# Minibinder mutations against nicotinamide-nucleotide amidase

The target was nicotinamide-nucleotide amidase from Alphaproteobacteria.

Target sequence: MSLFPQDIISTAEAIIRDFTAAGLMVSTAESCTGGLIAGALTDISGSSAVVDRGFVTYTNSAKMEVLGVQAETLLRFGAVSEETARQMVHGALFRSRAEIAVAVTGIAGPGGGSAEKPVGLVHLAAKSRAGAIIHRKMLYGDIGRSEVRLATIRTALEMVRSLLAA

Starting binder sequence: MATVVKKARMSYKEFDELVDELAKEALEKGVEYEVVARSGNKERTAKIKVKRGEDGNPYVVIDYEGNLMPPDEEVDVEVKRKR

Predicted complex (target, then binder):
Amino acid sequence: MSLFPQDIISTAEAIIRDFTAAGLMVSTAESCTGGLIAGALTDISGSSAVVDRGFVTYTNSAKMEVLGVQAETLLRFGAVSEETARQMVHGALFRSRAEIAVAVTGIAGPGGGSAEKPVGLVHLAAKSRAGAIIHRKMLYGDIGRSEVRLATIRTALEMVRSLLAA
Amino acid sequence: MATVVKKARMSYKEFDELVDELAKEALEKGVEYEVVARSGNKERTAKIKVKRGEDGNPYVVIDYEGNLMPPDEEVDVEVKRKR
Repeated sequence: MSLFPQDIISTAEAIIRDFTAAGLMVSTAESCTGGLIAGALTDISGSSAVVDRGFVTYTNSAKMEVLGVQAETLLRFGAVSEETARQMVHGALFRSRAEIAVAVTGIAGPGGGSAEKPVGLVHLAAKSRAGAIIHRKMLYGDIGRSEVRLATIRTALEMVRSLLAA
Repeated sequence: MATVVKKARMSYKEFDELVDELAKEALEKGVEYEVVARSGNKERTAKIKVKRGEDGNPYVVIDYEGNLMPPDEEVDVEVKRKR
């Protein structure tokens, strides 16, 4: 019995296969998903060839200390922002051996939302060492904490695949 | 076919707020937008799409491309309705 839905497992399998063939590694920087993106990837046999490391930075101080997110960024834009996601993904590349990293920060709920930053808001960034960077702002809605986290895994894995294929 | 529905000059922060307003409208009406902000040689594009989740409920995806700009930077904005 897998911990993850089959569609997530299938996508993770494709990532492990394709990164293995390319001889490249991936790293993750997670807040709202709590390590589940790395969990989905490492659920796949052979993932140790591909997954370099995962960072789980649930607090602002962890984002600063572990990933080098700037205090000014957190004060001005908050933890759930494009600016923070971009700094998280930069840190995940800088502090790893990975060719591609993905970062997520968001509000899974049921609490923590506001009118400006509602439950279901997730910022994702993916970056390569070659300099390509993509950012997605997702408005998943107040669909439940687990559902927001699962949707975030799906989006993050899709972004990793798209950046490799580029 | 894409149709230009707005052209305006505003701050980059106001562009970001406009993108959020259009995202809400996109969700409500089932339409998609492309919003471009330009300042000199810099360009930022927000592509606003509506997708359906595994539970059948719609949600919004905003794909950003191009330059991040300071909040106070004045930009020329063009909004295209994609459908």

All structures and outcomes described here were computed, and none was measured in an experiment.

Mutant 1. Tyr59Arg replaced a ring on the binder's fourth strand that lay against target Met138 and Tyr140. Predicted binding was greatly reduced from that of the starting design, the initial baseline. No reliable pose emerged, possibly because a flexible, charged side chain suited this largely nonpolar patch poorly.

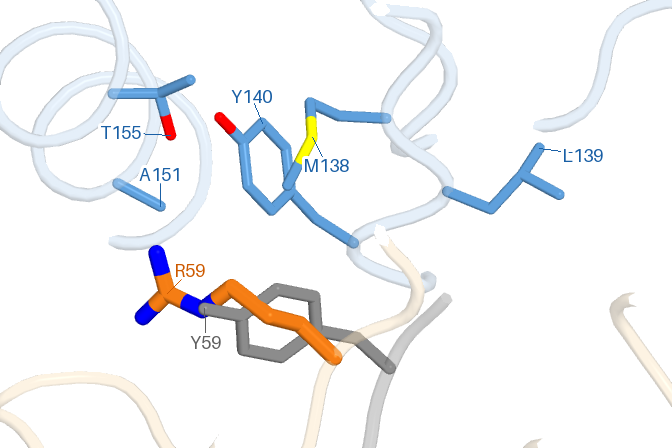
Tyr59Arg near target Met138 and Tyr140, with the old side chain gray, the new one orange and target residues blue. Dashes in these pictures mark polar contacts in a single prediction; only those that persist from model to model count as bonds in the text.

Mutant 2. Asp20Arg reversed a charge in the binder's first helix, where the aspartate formed a salt bridge with target Lys137. The mutation reduced predicted binding and left the pose uncertain. It probably exchanged attraction to the lysine for repulsion.

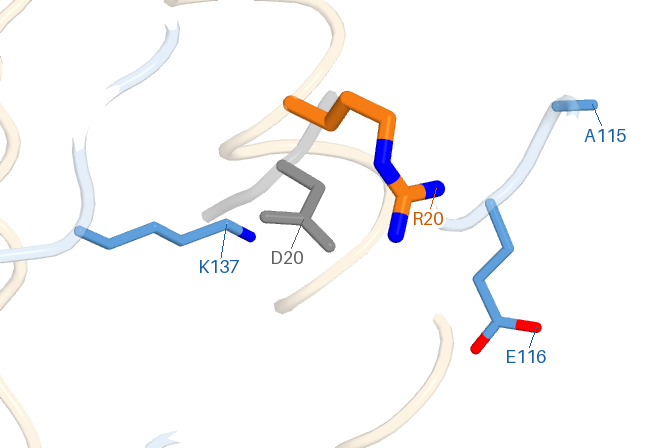
Asp20Arg with target Glu116 and Lys137.

Mutant 3. Tyr59Phe + Leu68Phe altered the ring against target Met138 and Tyr140, along with a loop leucine that grazed target Glu82 and Arg86. Predicted binding was essentially unchanged, and neither mutation was kept. Phe59 retained the tyrosine's partners, suggesting that the hydroxyl was dispensable, while Phe68 rested on target Glu82, Glu83 and Arg86.

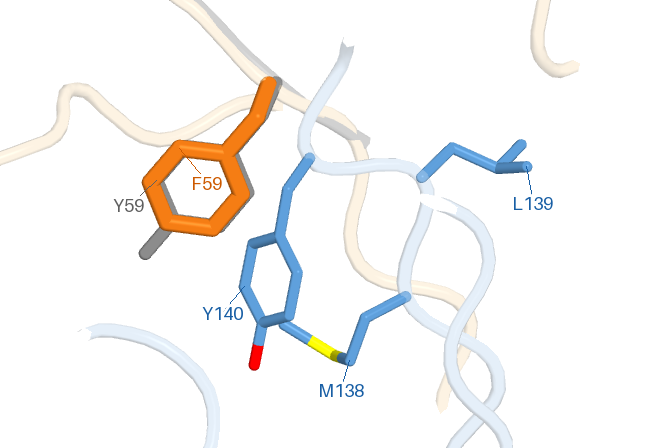
Tyr59Phe beside target Met138 and Tyr140.

Mutant 4. Tyr59Leu substituted an aliphatic side chain for the ring contacting target Met138 and Tyr140. Predicted binding was reduced, and the binder could not be placed with confidence. Hydrophobicity alone was apparently insufficient here, although the contacts did not reveal why.

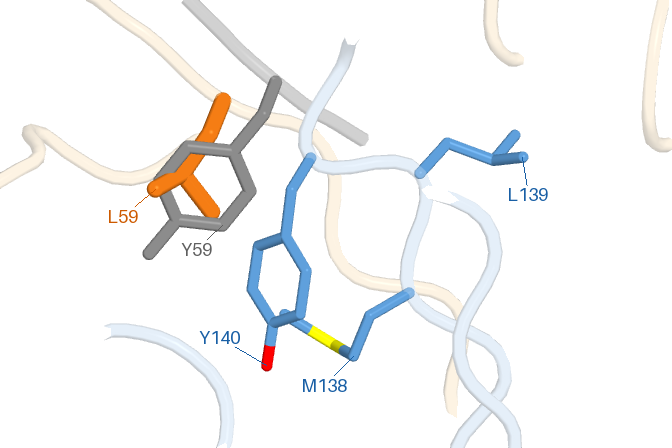
Tyr59Leu with target Met138, Leu139 and Tyr140.

Mutant 5. Asp16Arg + Glu54Gln changed a first-helix residue with no persistent target contact and a loop glutamate close to the similarly charged target Asp7. The pair improved predicted binding and became the baseline. Arg16 formed a salt bridge with target Glu83, and the neutral Gln54 settled against target Arg154. The added attraction, the relieved repulsion or both could have been responsible.

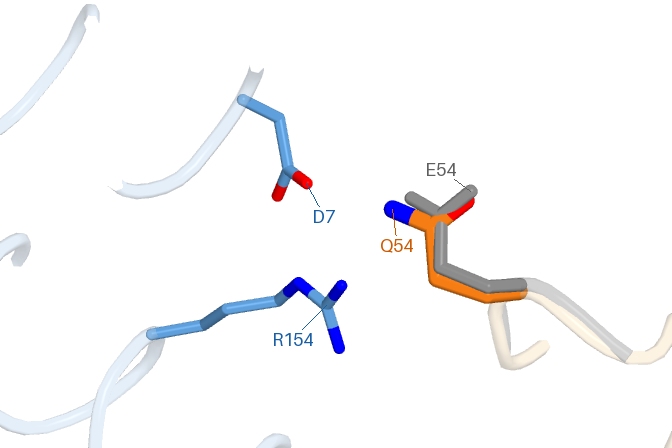
Glu54Gln with target Asp7 and Arg154.

Mutant 6. Arg16Trp + Val60Phe placed aromatic rings at two binder positions. Arg16 had paired with target Glu83, while Val60, on the fourth strand, had touched target Leu139 and hydrogen-bonded to it backbone to backbone. A large reduction in predicted binding followed, with no dependable pose. Loss of the salt bridge and crowding of the paired strands were both plausible causes.

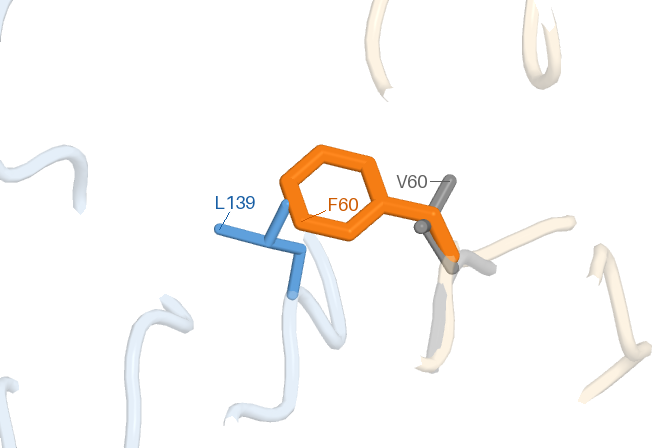
Val60Phe beside target Leu139, with the mutant laid onto the baseline pose.

Mutant 7. Arg44Ala truncated a residue on the binder's third strand that formed a salt bridge with target Glu82 but also lay near the positive target Arg86. Predicted binding was sharply reduced, and the model found no convincing complex. The attraction to Glu82 seemed to outweigh any repulsion from Arg86.

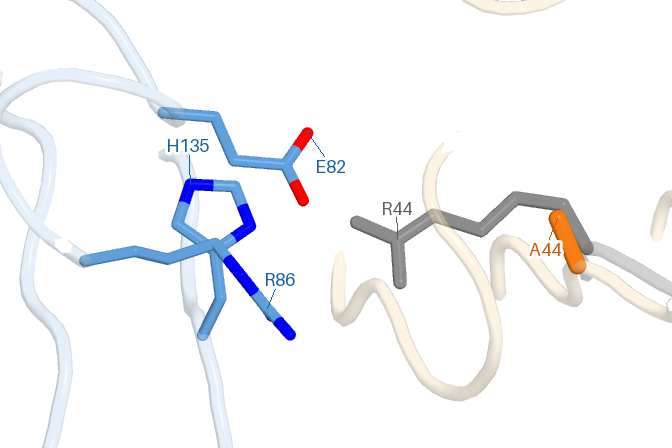
Arg44Ala with target Glu82, Arg86 and His135.

Mutant 8. Arg44Asp put a negative charge at the same position, where the arginine had reached target Glu82 near Arg86. This too greatly reduced predicted binding and gave no trustworthy pose. An aspartate could in principle have paired with Arg86, but it was probably too short, and it would have repelled Glu82.

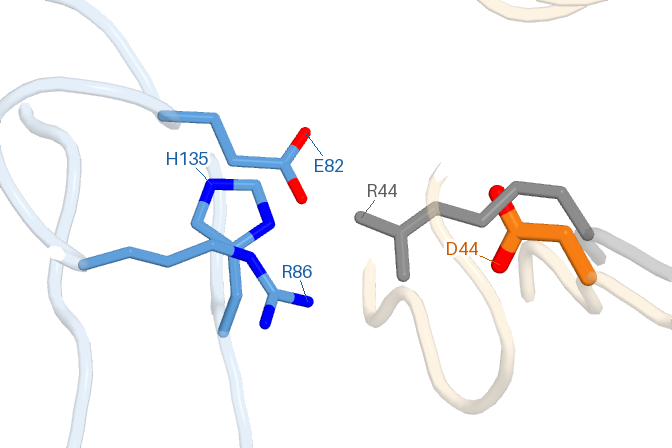
Arg44Asp near target Glu82 and Arg86.

Mutant 9. Lys51Trp + Ile62Leu replaced a third-strand lysine near the positive target Arg136 and a fourth-strand isoleucine that lay against target Lys137 and shared backbone hydrogen bonding with it. Predicted binding was much reduced, with the pose unresolved. Leucine favors strands less than the β-branched isoleucine and may have loosened the pairing, but the bulky tryptophan could equally have been responsible.

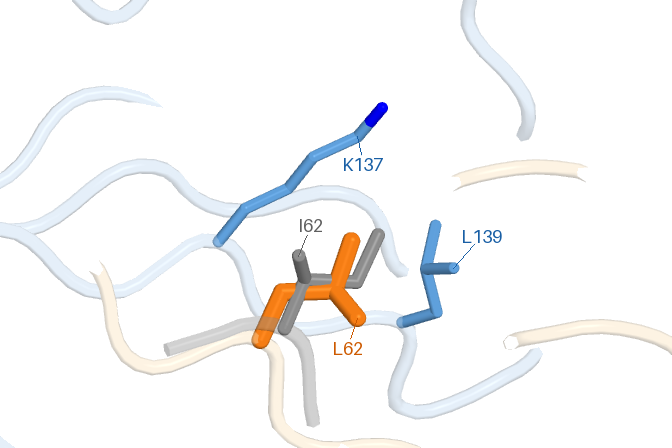
Ile62Leu with target Lys137 and Leu139.

Mutant 10. Val60Trp + Tyr64His altered two residues of the binder's fourth strand, the valine paired with target Leu139 and the tyrosine resting on target His135. Together they reduced predicted binding, and no well-defined complex was obtained. As in mutant 6, a large ring at position 60 may have fitted poorly, though in neither case was it tested alone.

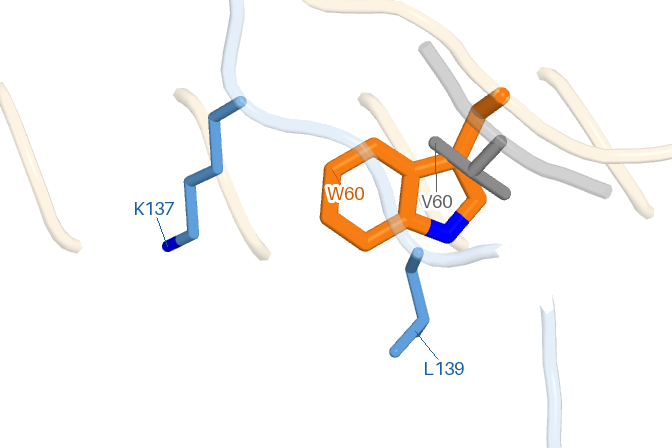
Val60Trp near target Lys137 and Leu139.

Mutant 11. Leu68Phe enlarged the binder loop residue that made only glancing contact with target Glu82, Glu83 and Arg86. Predicted binding improved, and the mutation entered the baseline. The ring lay against target Glu82, Arg86, Ile133 and His135, probably filling space that leucine had left open. Binder Tyr12 gained a hydrogen bond to target Glu82, and binder Arg44 gained one to target His135 while losing its close approach to Arg86. The absence of a gain in mutant 3 may have reflected the accompanying Tyr59Phe or the earlier baseline.

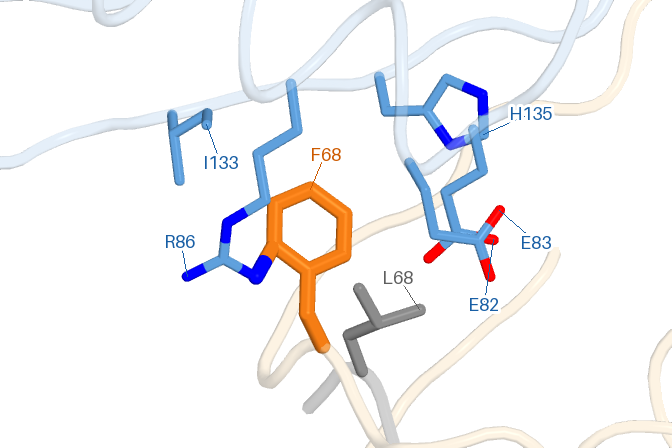
Leu68Phe among target Glu82, Glu83, Arg86, Ile133 and His135.

Mutant 12. Arg44Thr shortened the binder side chain that now held both the salt bridge to target Glu82 and the hydrogen bond to target His135. The result was a large reduction in predicted binding, without a credible pose. Threonine suits strands but, like alanine and aspartate, lacked the reach and positive charge that this position appeared to need.

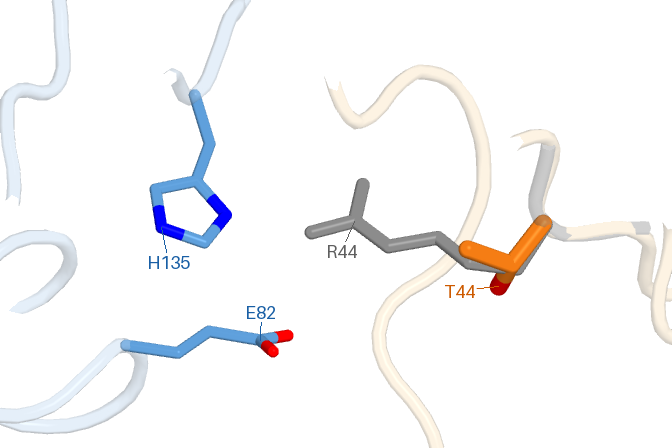
Arg44Thr with target Glu82 and His135, shown with the mutant superimposed on the baseline pose.

Mutant 13. Arg16Phe + Phe68Asp replaced the helix arginine, by then paired with target Glu82 and Glu83, and the loop ring lying on target Glu82, Arg86, Ile133 and His135. Predicted binding was strongly reduced, and the binder's placement was uncertain. Removing a positive charge and adding a negative one beside the glutamates was probably unfavorable, as was losing the ring at position 68, but the effects were not separated.

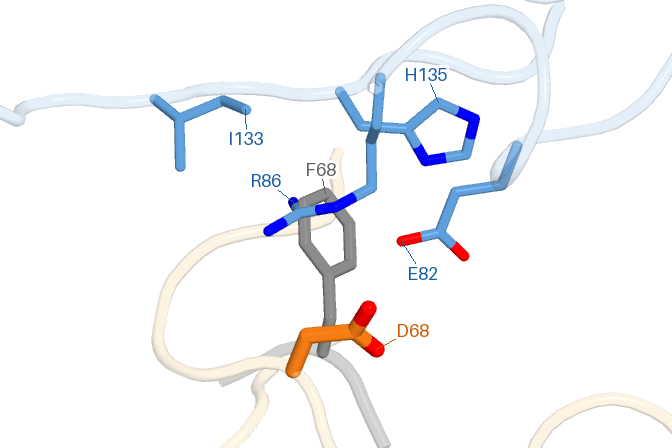
Phe68Asp with target Glu82, Arg86, Ile133 and His135.

Mutant 14. Tyr59Val + Tyr64Gln exchanged both tyrosines of the binder's fourth strand. Tyr59 had covered target Met138 and Tyr140, and Tyr64 had rested on target His135 with backbone hydrogen bonding to it. The combination improved predicted binding and was carried forward. Gln64 preserved the backbone pairing and hydrogen-bonded to target Glu82 and His135, while Val59 touched only Tyr140. Elsewhere, binder Asn57 bonded to the backbone of target Tyr140, and binder Val61 met target Arg136. The hydrogen bonds from binder Tyr12 and Arg44 were lost, Arg44 again approached target Arg86, and binder Phe68 left target Ile133. Glutamine's amide may have suited its polar neighbors, and valine may have supported the strand better than leucine had. Neither mutation could be credited alone, but a ring at position 59 was evidently not essential in this combination.

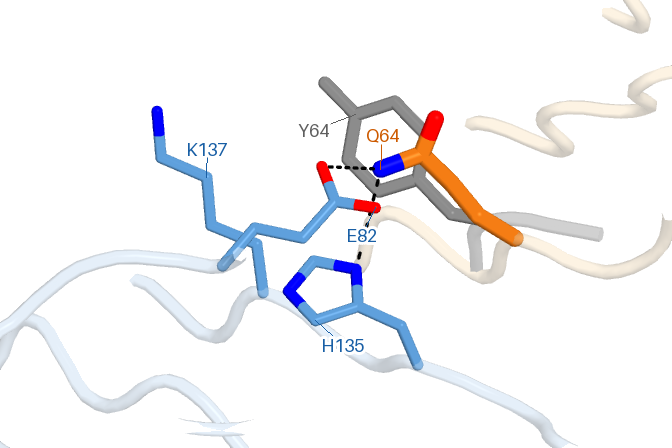
Tyr64Gln with target Glu82, His135 and Lys137.

Mutant 15. Val61Ile + Glu65Asp made two conservative changes in the binder's fourth strand, where the valine contacted target Arg136 and Met138 and the glutamate only brushed target Ile133 and Ile134. Predicted binding was greatly reduced, and no reliable pose remained. The contacts did not explain so large an effect, although isoleucine's extra bulk or aspartate's low strand propensity could have contributed.

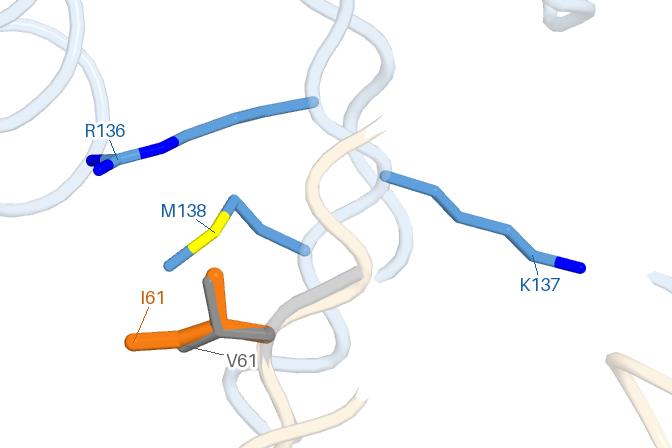
Val61Ile beside target Arg136, Lys137 and Met138.

Mutant 16. Asp55Arg reversed the charge of a binder loop residue that had no consistent contact with the target. Predicted binding was improved, and the mutation was retained. Arg55 lay along target Glu147 and formed a salt bridge with it, while binder Val61 lost contact with target Arg136. The long, positive side chain probably helped by reaching an acidic partner that aspartate could not use.

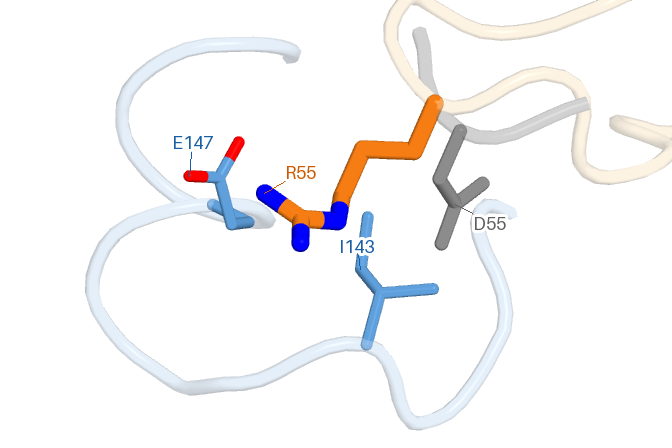
Asp55Arg with target Ile143 and Glu147.

Mutant 16 was the best design overall, carrying Asp16Arg + Glu54Gln + Asp55Arg + Tyr59Val + Tyr64Gln + Leu68Phe. Its predicted binding was greatly improved over the start, and its interface was modelled with confidence.

Final binder sequence: MATVVKKARMSYKEFRELVDELAKEALEKGVEYEVVARSGNKERTAKIKVKRGQRGNPVVVIDQEGNFMPPDEEVDVEVKRKR

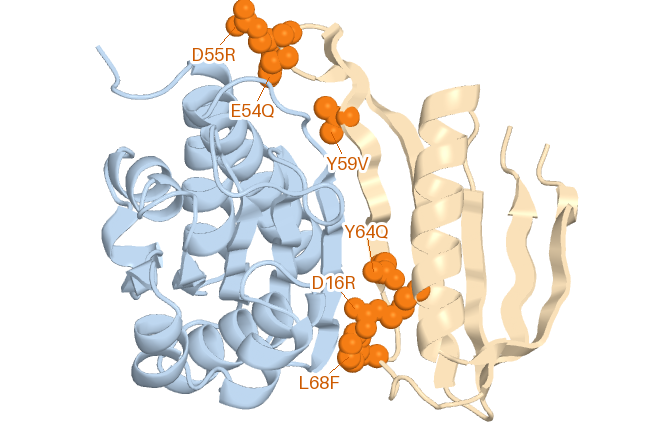
The final complex, with the target pale blue, the binder pale orange and side chains that differ from the start shown as orange spheres.

The predictions favored a binder strand paired with the target's strand, with binder Val60, Ile62 and Gln64 bonded to the backbones of target Leu139, Lys137 and His135, respectively. Compact β-branched residues at binder positions 59 to 62 suited this stretch, and the amides of Asn57 and Gln64 supplied hydrogen bonds at either end. Around the strand, the predictions favored complementary charges: binder Arg44 and Arg16 toward target Glu82 and Glu83, Arg55 toward target Glu147, and Asp20 and Asp63 toward target Lys137 and Arg136. The best design also had a neutral residue at position 54, against target Arg154, and an aromatic ring at position 68, against target Glu82, Glu83 and Arg86.

The predictions most clearly disfavored shorter, nonpositive replacements for binder Arg44, a positive charge at position 20, and arginine or leucine at position 59. On the weaker evidence of paired mutations, they also argued against aromatic rings at positions 16 and 60, an acid at position 68, and even conservative changes at positions 61, 62 and 65.